# Nanobody swaps against a Rothia nuclear transport factor 2 family protein

The target was a nuclear transport factor 2 family protein from Rothia.

Target sequence: MTPDQKLATRFEELIGYIGENNQHLIIEFLTGDFQLTLPNGAVKTAQEWIDDLDEDLFDLDEATLEDIATTAAEETGSATAQVQLVGTAYEQDVTGPHRFEATFTWTFSDWFIKSLKIIRV

Starting nanobody, numbered sequentially like the target: QVQLQESGGGLVQAGGSLRLSCTTSGRMDRIFVYSWFRQAPGEEREFVGAILWRNDTPDYADSVKGRFTISRDNAKNTFYLQMNSLKTEDTAVYYCAAQKAYTGLSPKSFDYWGQGTQVTVSS

The two are predicted to dock like this:
């Protein structure tokens, strides 16, 4: 599997774990300087997001991937996806179409996510 | 709170082998990467190799690939550096280190350090 093919696979897996609220698998994807940007513009660190998942503050019922595009360079990667969400995040109904924008770093023969931006469309 | 202690350093002839140990104590559940570094006199601390805590996937410096191997024994709270085909340029103080979250593999990215153990490779 090429690094570009692996990037797409890893992003698809991450979106799936997010839709399942699986913080145990999500945390294994994240770098230490990871940042999540929410639809309202708020920014969360990796630890803050994982804690919020434990407290059901970020609580999705479903995340359905409809489109994905990736670009892989030697040590960095980026991806975008159209994702249909069902659920609640921080007391707001986020049901509907979103765009996920992510950046990655290649290390230990795998992709780890440095940033994720979730944009309501 | 993690503490690291190296052992197993010493004098060895070129072409020989040596195994370093790093004994860990404290809560290791927040460790992302275990690593070995080395420092020769007058040099900066140099990355030797690392493994991911969760699955032992390795990464090695080019200068040691194929000669050095990092492994772990969870029952003994210990990870190892097996050094084979040693060269005089491998002479250095070797340090084990641990990183809570990945931000790179430079020395500044590591949160916990051992005190170091001397390895001397004679010709």
């Amino acid at each position: 599997m090429t690094p570009d093919q692996k990037l797409a696979t890893r992003f698809e897996e991450l979106i799936g774990y997010i839709g399942e609220n699986n913080q145990h698998l999500i945390i294994e994807f994240l770098t230490g300087d990871f940042q999540l940007t929410l639809p309202n513009g708020a920014v969360k660190t990796a630890q803050e997001w994982i804690d919020d998942l434990d407290e059901d503050l970020f609580d999705l019922d479903e995340a359905t991937l409809e489109d994905i595009a990736t670009t892989a360079a030697e040590e960095t990667g980026s991806a975008t996806a159209q994702v249909q969400l069902v659920g609640t995040a921080y007391e707001q109904d986020v049901t509907g179409p979103h765009r996920f924008e992510a950046t990655f770093t290649w290390t230990f023969s795998d992709w780890f996510i440095k940033s994720l931006k979730i944009i309501r469309v | 709170q993690v503490q690291l202690q190296e052992s197993g350093g010493g004098l060895v002839q070129a072409g020989g082998s040596l195994r370093l140990s790093c004994t860990t104590s404290g809560r290791m559940d927040r460790i992302f990467v275990y690593s070995w570094f080395r420092q020769a006199p007058g040099e900066e601390r140099e990355f030797v190799g690392a493994i991911l805590w969760r699955n032992d996937t390795p990464d090695y410096a080019d200068s040691v690939k194929g000669r050095f191997t990092i492994s772990r024994d969870n029952a003994k709270n210990t990870f190892y550096l097996q050094m084979n085909s040693l060269k005089t340029e491998d002479t250095a103080v070797y340090y084990c280190a641990a990183q809570k979250a990945y931000t790179g593999l430079s020395p500044k990215s590591f949160d916990y350090w051992g005190q170091g153990t001397q390895v001397t490779v004679s010709s």

All structures and binding outcomes here were computed, with no affinity experiments behind them.

## Trial 1: A101Y+T103S

In the binder's CDR3, Ala101 grazed target Gly32 and Thr103 rested against it. Predicted affinity was higher after both swaps, and this design became the current lead.

Tyr101 lay across target Ile27, Leu30, Thr31, Gly32 and Ala46 and hydrogen-bonded to Gln47, while Ser103 bonded to the Gly32 backbone. The ring probably covered surface beyond alanine's reach, though neither swap was tested alone.

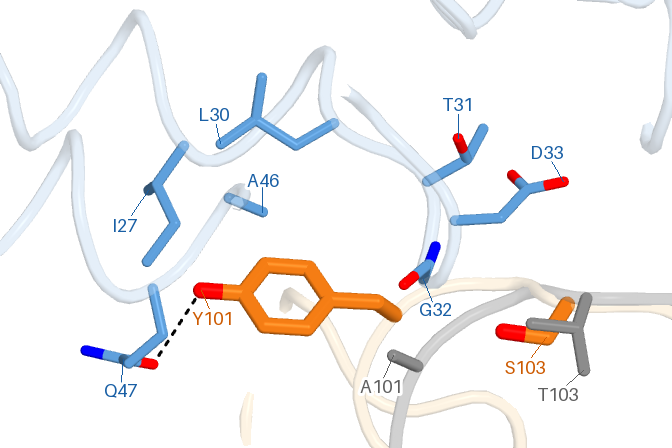
A101Y+T103S, with old side chains gray, new ones orange and target residues, including Ile27, Gly32 and Gln47, blue. Only one of the repeated predictions is pictured each time, with dashes for its possible hydrogen bonds; a bond that most other predictions lack is treated as absent in the text.

## Trial 2: F32R+Q99E+K108E

Binder Phe32 (CDR1), Gln99 and Lys108 (both CDR3) had no lasting target contacts in the current lead. Computed binding went up, so all three swaps were kept.

Arg32 leaned on target Ile27 and formed a salt bridge with Glu28, Glu99 brushed target Phe108, and Glu108 stayed free. Charge pairing may have helped, but the binder also shifted position, which obscured the cause.

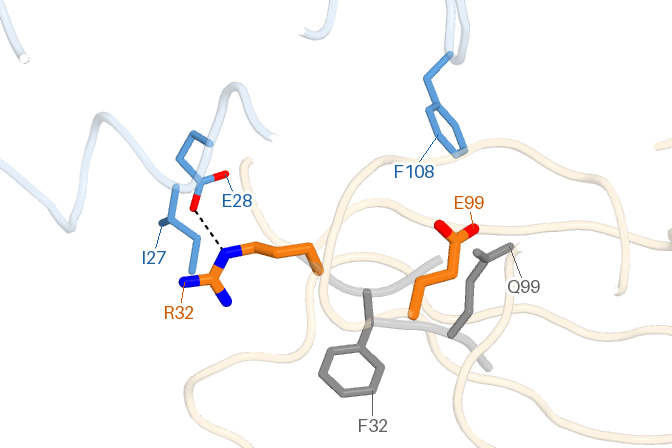
F32R+Q99E with target Ile27, Glu28 and Phe108.

## Trial 3: E99Q+Y101M+Y102F

Binder Glu99 skimmed target Phe108, and Tyr101 held the patch around target Ile27 and Gln47. Tyr102 touched target Glu28, Phe108 and Phe112, hydrogen-bonding to Glu28 and, backbone to backbone, to Leu30. Predicted binding was much weaker, and the swaps were dropped.

No reliable bound arrangement emerged. Removing both tyrosine hydroxyls plausibly cost hydrogen bonds that positioned CDR3.

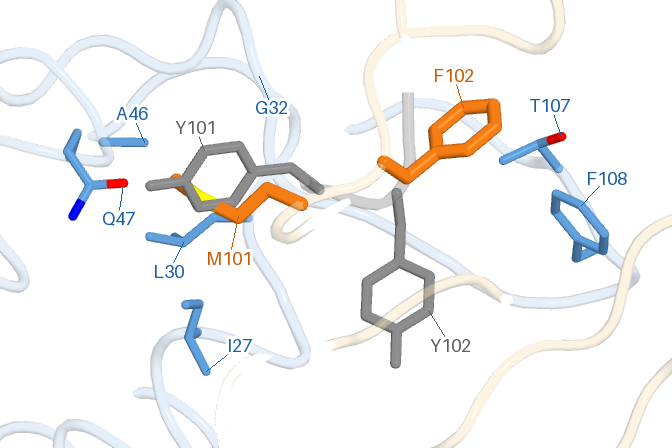
Y101M+Y102F with target Ile27, Leu30, Gln47 and Phe108.

## Trial 4: R30N+Y101L+Y102I

The same two tyrosines were swapped along with CDR1 Arg30, which bonded to target Gln47 and formed salt bridges with Asp51 and Asp54. The variant was expected to be a far weaker binder and was discarded.

Asn30 lost contact, and Leu101 reached only target Ile27 and Gly32. Ile102 met target Phe112 and the Gly32 backbone. The smaller aliphatic residues probably could not replace the rings' coverage and polar bonds.

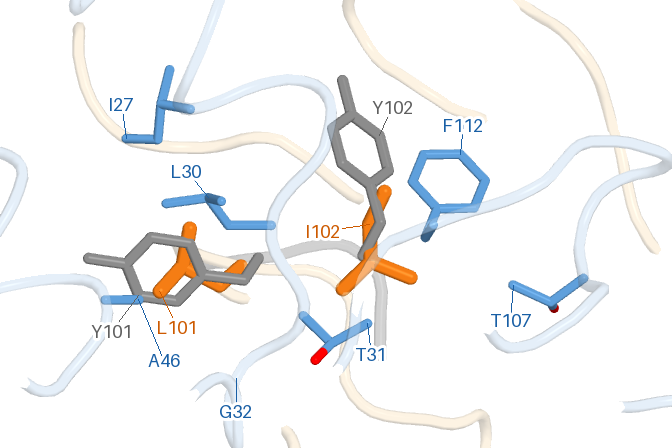
Y101L+Y102I with target Ile27, Gly32 and Phe112.

## Trial 5: Y101S+G104Q+L105W

In CDR3, Tyr101 covered its broad patch, Gly104 lightly touched target Thr107 and Phe108, and Leu105 sat against Phe108. Computed binding went down sharply, leaving the current lead in place.

The binder could not be placed with confidence. Losing the ring at 101, crowding the target loop, or both could have been responsible.

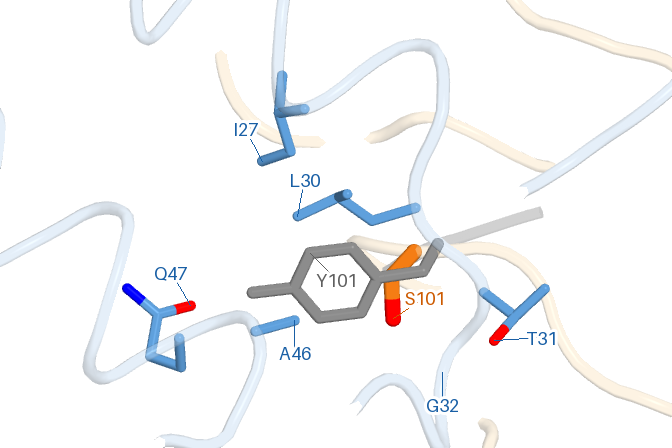
Y101S with target Ile27, Gly32, Ala46 and Gln47.

## Trial 6: R30W+E99F

Aromatic residues replaced binder Arg30, the partner of target Gln47, Asp51 and Asp54, and Glu99, at the edge of target Phe108. The pair was predicted to be very harmful and was not kept.

Trp30 lay against target Ile27 and Ile50, while Phe99 found no steady partner. The new nonpolar contact apparently did not repay the lost polar bonds.

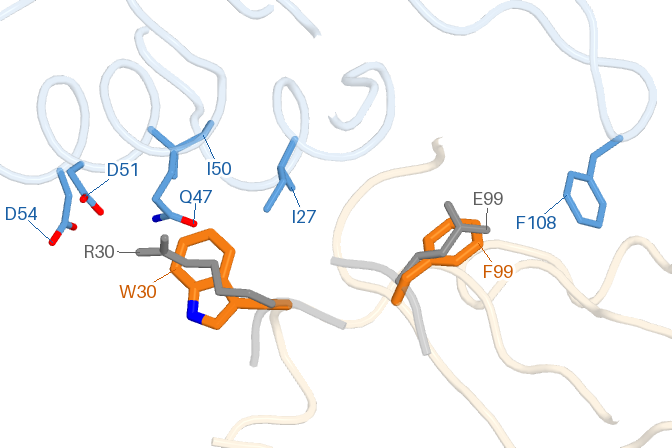
R30W+E99F with target Ile27, Ile50, Asp51, Asp54 and Phe108.

## Trial 7: R32L+L105D

Binder Arg32 engaged target Ile27 and Glu28, and Leu105 contacted target Phe108. With these swaps predicted affinity was far lower, and the current lead stood.

The modelled complex was too uncertain to read. Leucine cannot form a salt bridge, and aspartate is costly to bury against a phenyl ring, so either might have hurt.

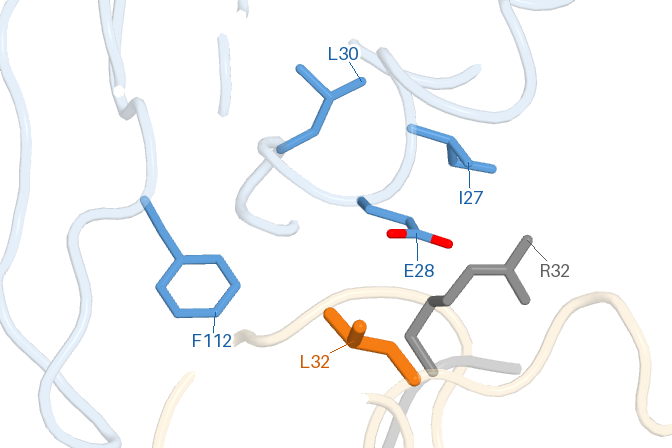
R32L with target Ile27 and Glu28.

## Trial 8: R30F+L105F

Phenylalanine replaced both binder Arg30, with its bonds to target Gln47, Asp51 and Asp54, and Leu105, beside target Phe108. Predicted binding became much weaker, so neither swap stayed.

Phe105 still met target Phe108, but Phe30 held nothing, and binder Tyr101 lost its bond to the target's Gln47 backbone. Those losses may have mattered, as may the extra bulk at 105.

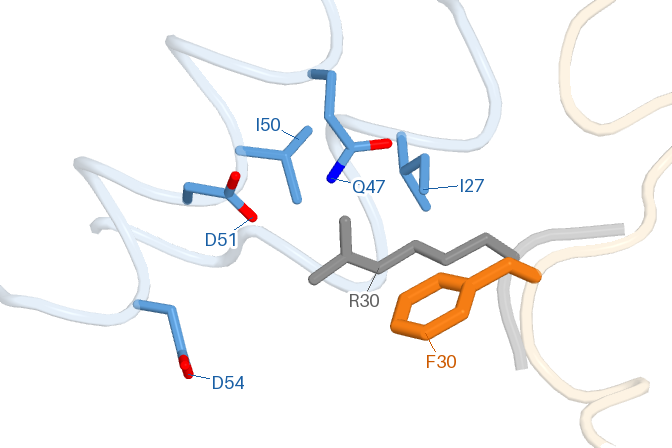
R30F with target Gln47, Asp51 and Asp54.

## Trial 9: M28T

Met28, in CDR1, made no persistent contact with the target. The swap to threonine was predicted to be helpful and entered the current lead.

Thr28 made none either. Nearby, binder Arg30 gained contact with target Ile50 and lost its bond to Gln47. The contacts did not clearly explain the gain.

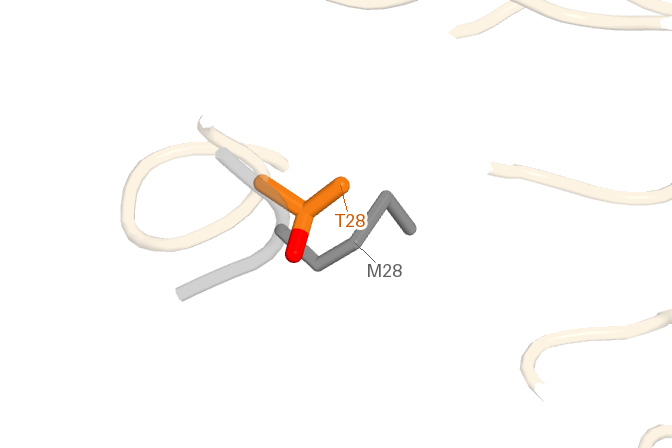
M28T, with no target residue near enough to draw.

## Trial 10: W53R+K100R+L105I

Trp53 in CDR2 rested on target Glu28, while in CDR3 Lys100 hydrogen-bonded to target Gln47 and Leu105 met target Phe108. This design was expected to be a stronger binder and became the current lead.

Arg53 had no stable contact, and Arg100 only grazed Gln47. Ile105 stayed on Phe108, joined by binder Ala50, while binder Arg30 lost its salt bridges. A closer fit around Phe108 was one possible explanation, but no swap was isolated.

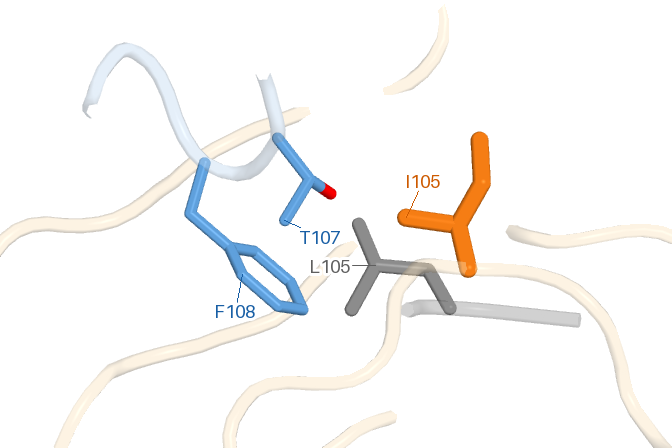
L105I with target Thr107 and Phe108.

## Trial 11: Y102F

Binder Tyr102 lay against target Glu28 and Phe112, hydrogen-bonding to Glu28 and the Leu30 backbone. Removing just its hydroxyl sent computed binding far down, so tyrosine was retained.

Phe102 instead contacted target Thr107 and Phe108, and its backbone bond moved to target Gly32. Binder Val33 lost its hold on Phe108. The hydroxyl's bond to Glu28 probably helped keep the loop in register.

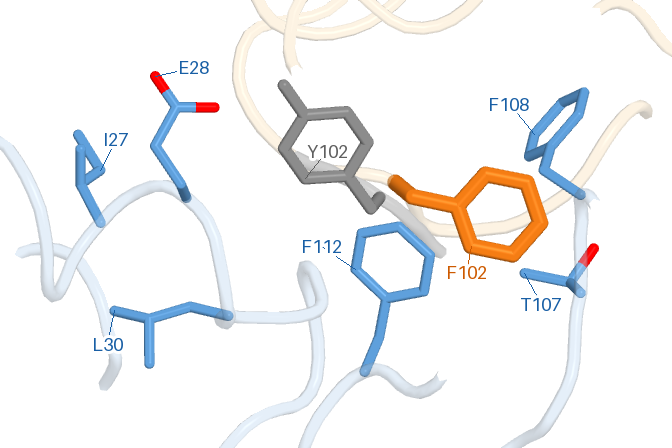
Y102F with target Glu28, Leu30, Phe108 and Phe112.

## Trial 12: V33A

Val33, in CDR1, pressed against target Phe108. Predicted affinity was much lower with alanine, and the swap was rejected.

No dependable binding geometry was found. Valine's branched side chain likely supplied hydrophobic contact that a lone methyl could not.

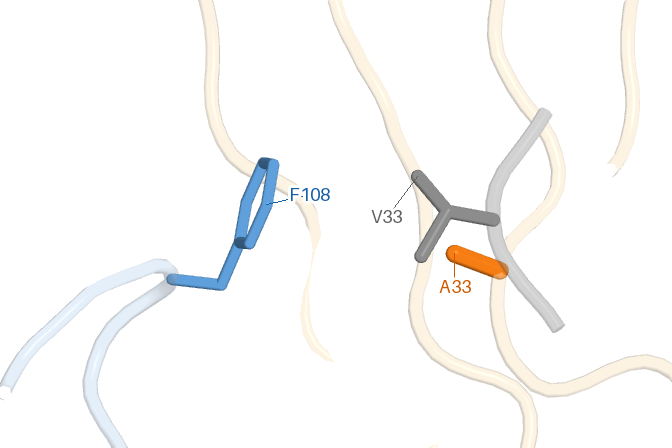
V33A with target Phe108.

## Trial 13: L52N+R100G+S103E

Leu52 in CDR2 contacted target Phe108. In CDR3, Arg100 brushed target Gln47 and Ser103 bonded to the target's Gly32 backbone. Together the swaps were predicted to be strongly harmful and were set aside.

Asn52 only skimmed target Phe108 and Phe112, Gly100 lost contact, and Glu103 touched Gly32 without the hydrogen bond. Looser packing, the missing bond or a more flexible CDR3 could each have contributed.

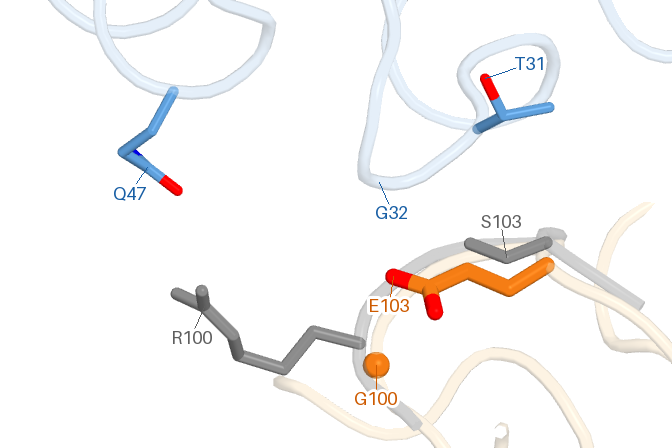
R100G+S103E with target Thr31, Gly32 and Gln47.

## Trial 14: V33I+T57N+I105L

Binder Val33 and Ile105 both sat against target Phe108, whereas Thr57 in CDR2 had no regular partner. Predicted binding was far weaker, and the current lead was unchanged.

Ile33 and Leu105 still reached Phe108, and Asn57 remained free. Binder Ala50 lost Phe108, while Arg30 regained its salt bridges. The fit around the ring may depend on exact shape, though the contacts hardly explained so large a drop.

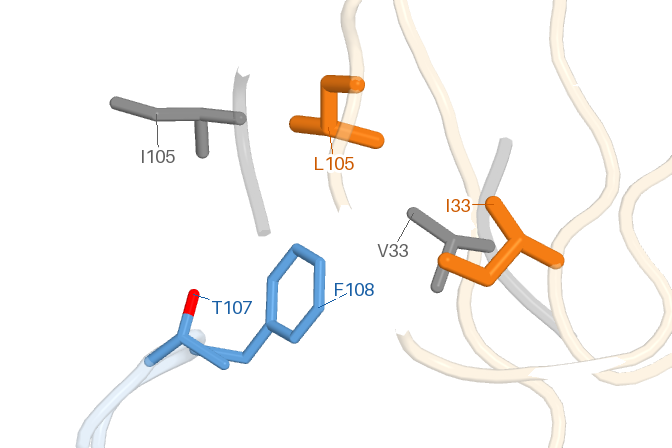
V33I+I105L with target Thr107 and Phe108.

## Trial 15: R54H+D59L+G104F

In CDR2, Arg54 lay along target Glu28 and Asp59 grazed target Phe108, while CDR3 Gly104 skirted target Thr107 and Phe108. Computed binding went down steeply, and the swaps were abandoned.

The binder's placement was uncertain. As in trial 5, a side chain at 104 might have crowded the target loop, but other swaps accompanied it both times.

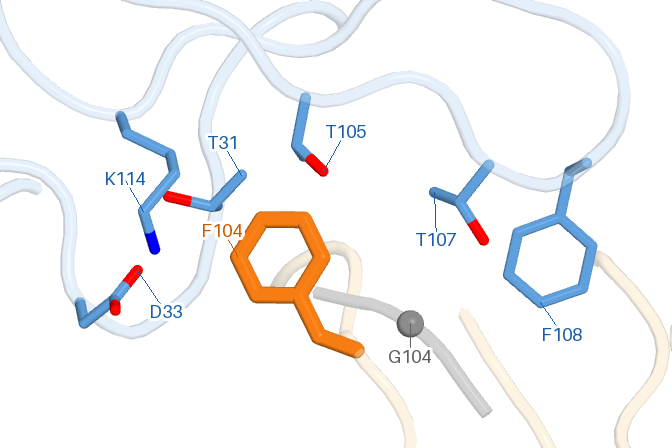
G104F with target Thr105, Thr107 and Phe108.

## Trial 16: V33A+T57N+E108N

Of binder Val33, Thr57 and Glu108, only the valine steadily touched the target, at Phe108. The result was expected to be a much weaker binder and was not carried forward.

Ala33 scarcely reached the ring, and binder Asn57 and Asn108 gained no contacts. Given trial 12, V33A was probably enough to cause the loss.

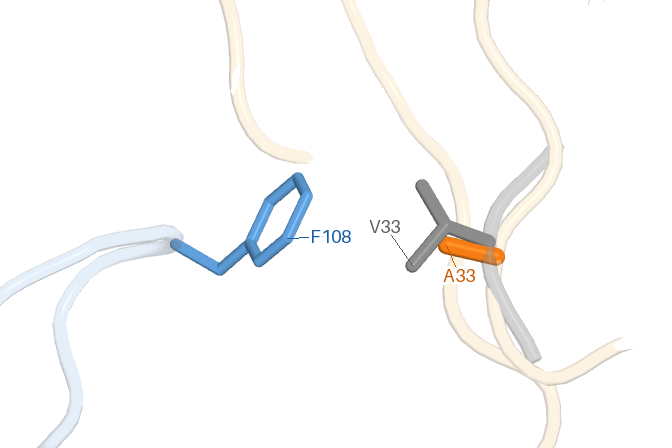
V33A with target Phe108.

## Trial 17: D59S+Y102E

Binder Asp59 lay at the margin of target Phe108, and Tyr102 engaged target Glu28, Leu30 and Phe112. Predicted affinity was far lower, so the current lead remained.

Ser59 settled on Phe108. Glu102 contacted target Thr107, Phe108 and Phe112, bonding to Thr107 and the Gly32 backbone, while binder Ser103 lost its bond to that glycine. As with Y102F, losing the link to Glu28 likely mattered, perhaps compounded by charge repulsion.

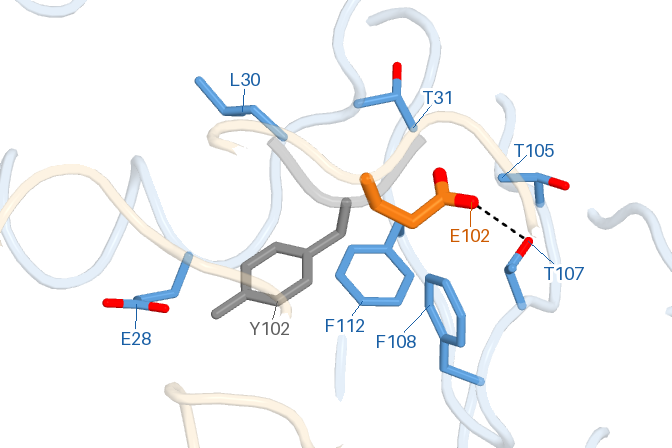
Y102E with target Glu28, Thr107, Phe108 and Phe112.

## Final design: M28T+F32R+W53R+Q99E+K100R+A101Y+T103S+L105I+K108E

The design from trial 10 was the best overall, with much stronger predicted binding than the start and a confidently modelled interface.

Final sequence: QVQLQESGGGLVQAGGSLRLSCTTSGRTDRIRVYSWFRQAPGEEREFVGAILRRNDTPDYADSVKGRFTISRDNAKNTFYLQMNSLKTEDTAVYYCAAERYYSGISPESFDYWGQGTQVTVSS

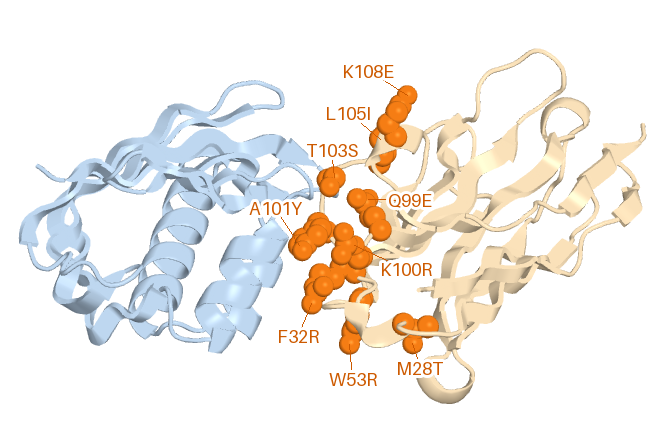
The final complex, with the target pale blue, the binder pale orange and side chains that differ from the start as orange spheres.

The predictions favored a compact hydrophobic cluster around target Phe108, made of binder Val33, Ala50, Leu52 and Ile105. They also favored two CDR3 tyrosines: Tyr101 spread over target Ile27, Leu30 to Gly32 and Ala46 and bonded to Gln47, while Tyr102 met target Phe112 and bonded to Glu28 and the Leu30 backbone. Binder Arg32 formed a salt bridge with that glutamate, Arg54 lay against it, and the small, polar Ser103 bonded to the target's Gly32 backbone.

The clearest things to avoid, each shown by a single swap, were removing the hydroxyl at binder position 102 and shrinking Val33. Combined swaps argued less directly against replacing Tyr101, enlarging Gly104, or putting a polar residue at 52 or an acidic or aromatic one at 105. Every variant replacing binder Arg30 also had much lower predicted affinity, although its salt bridges appeared dispensable.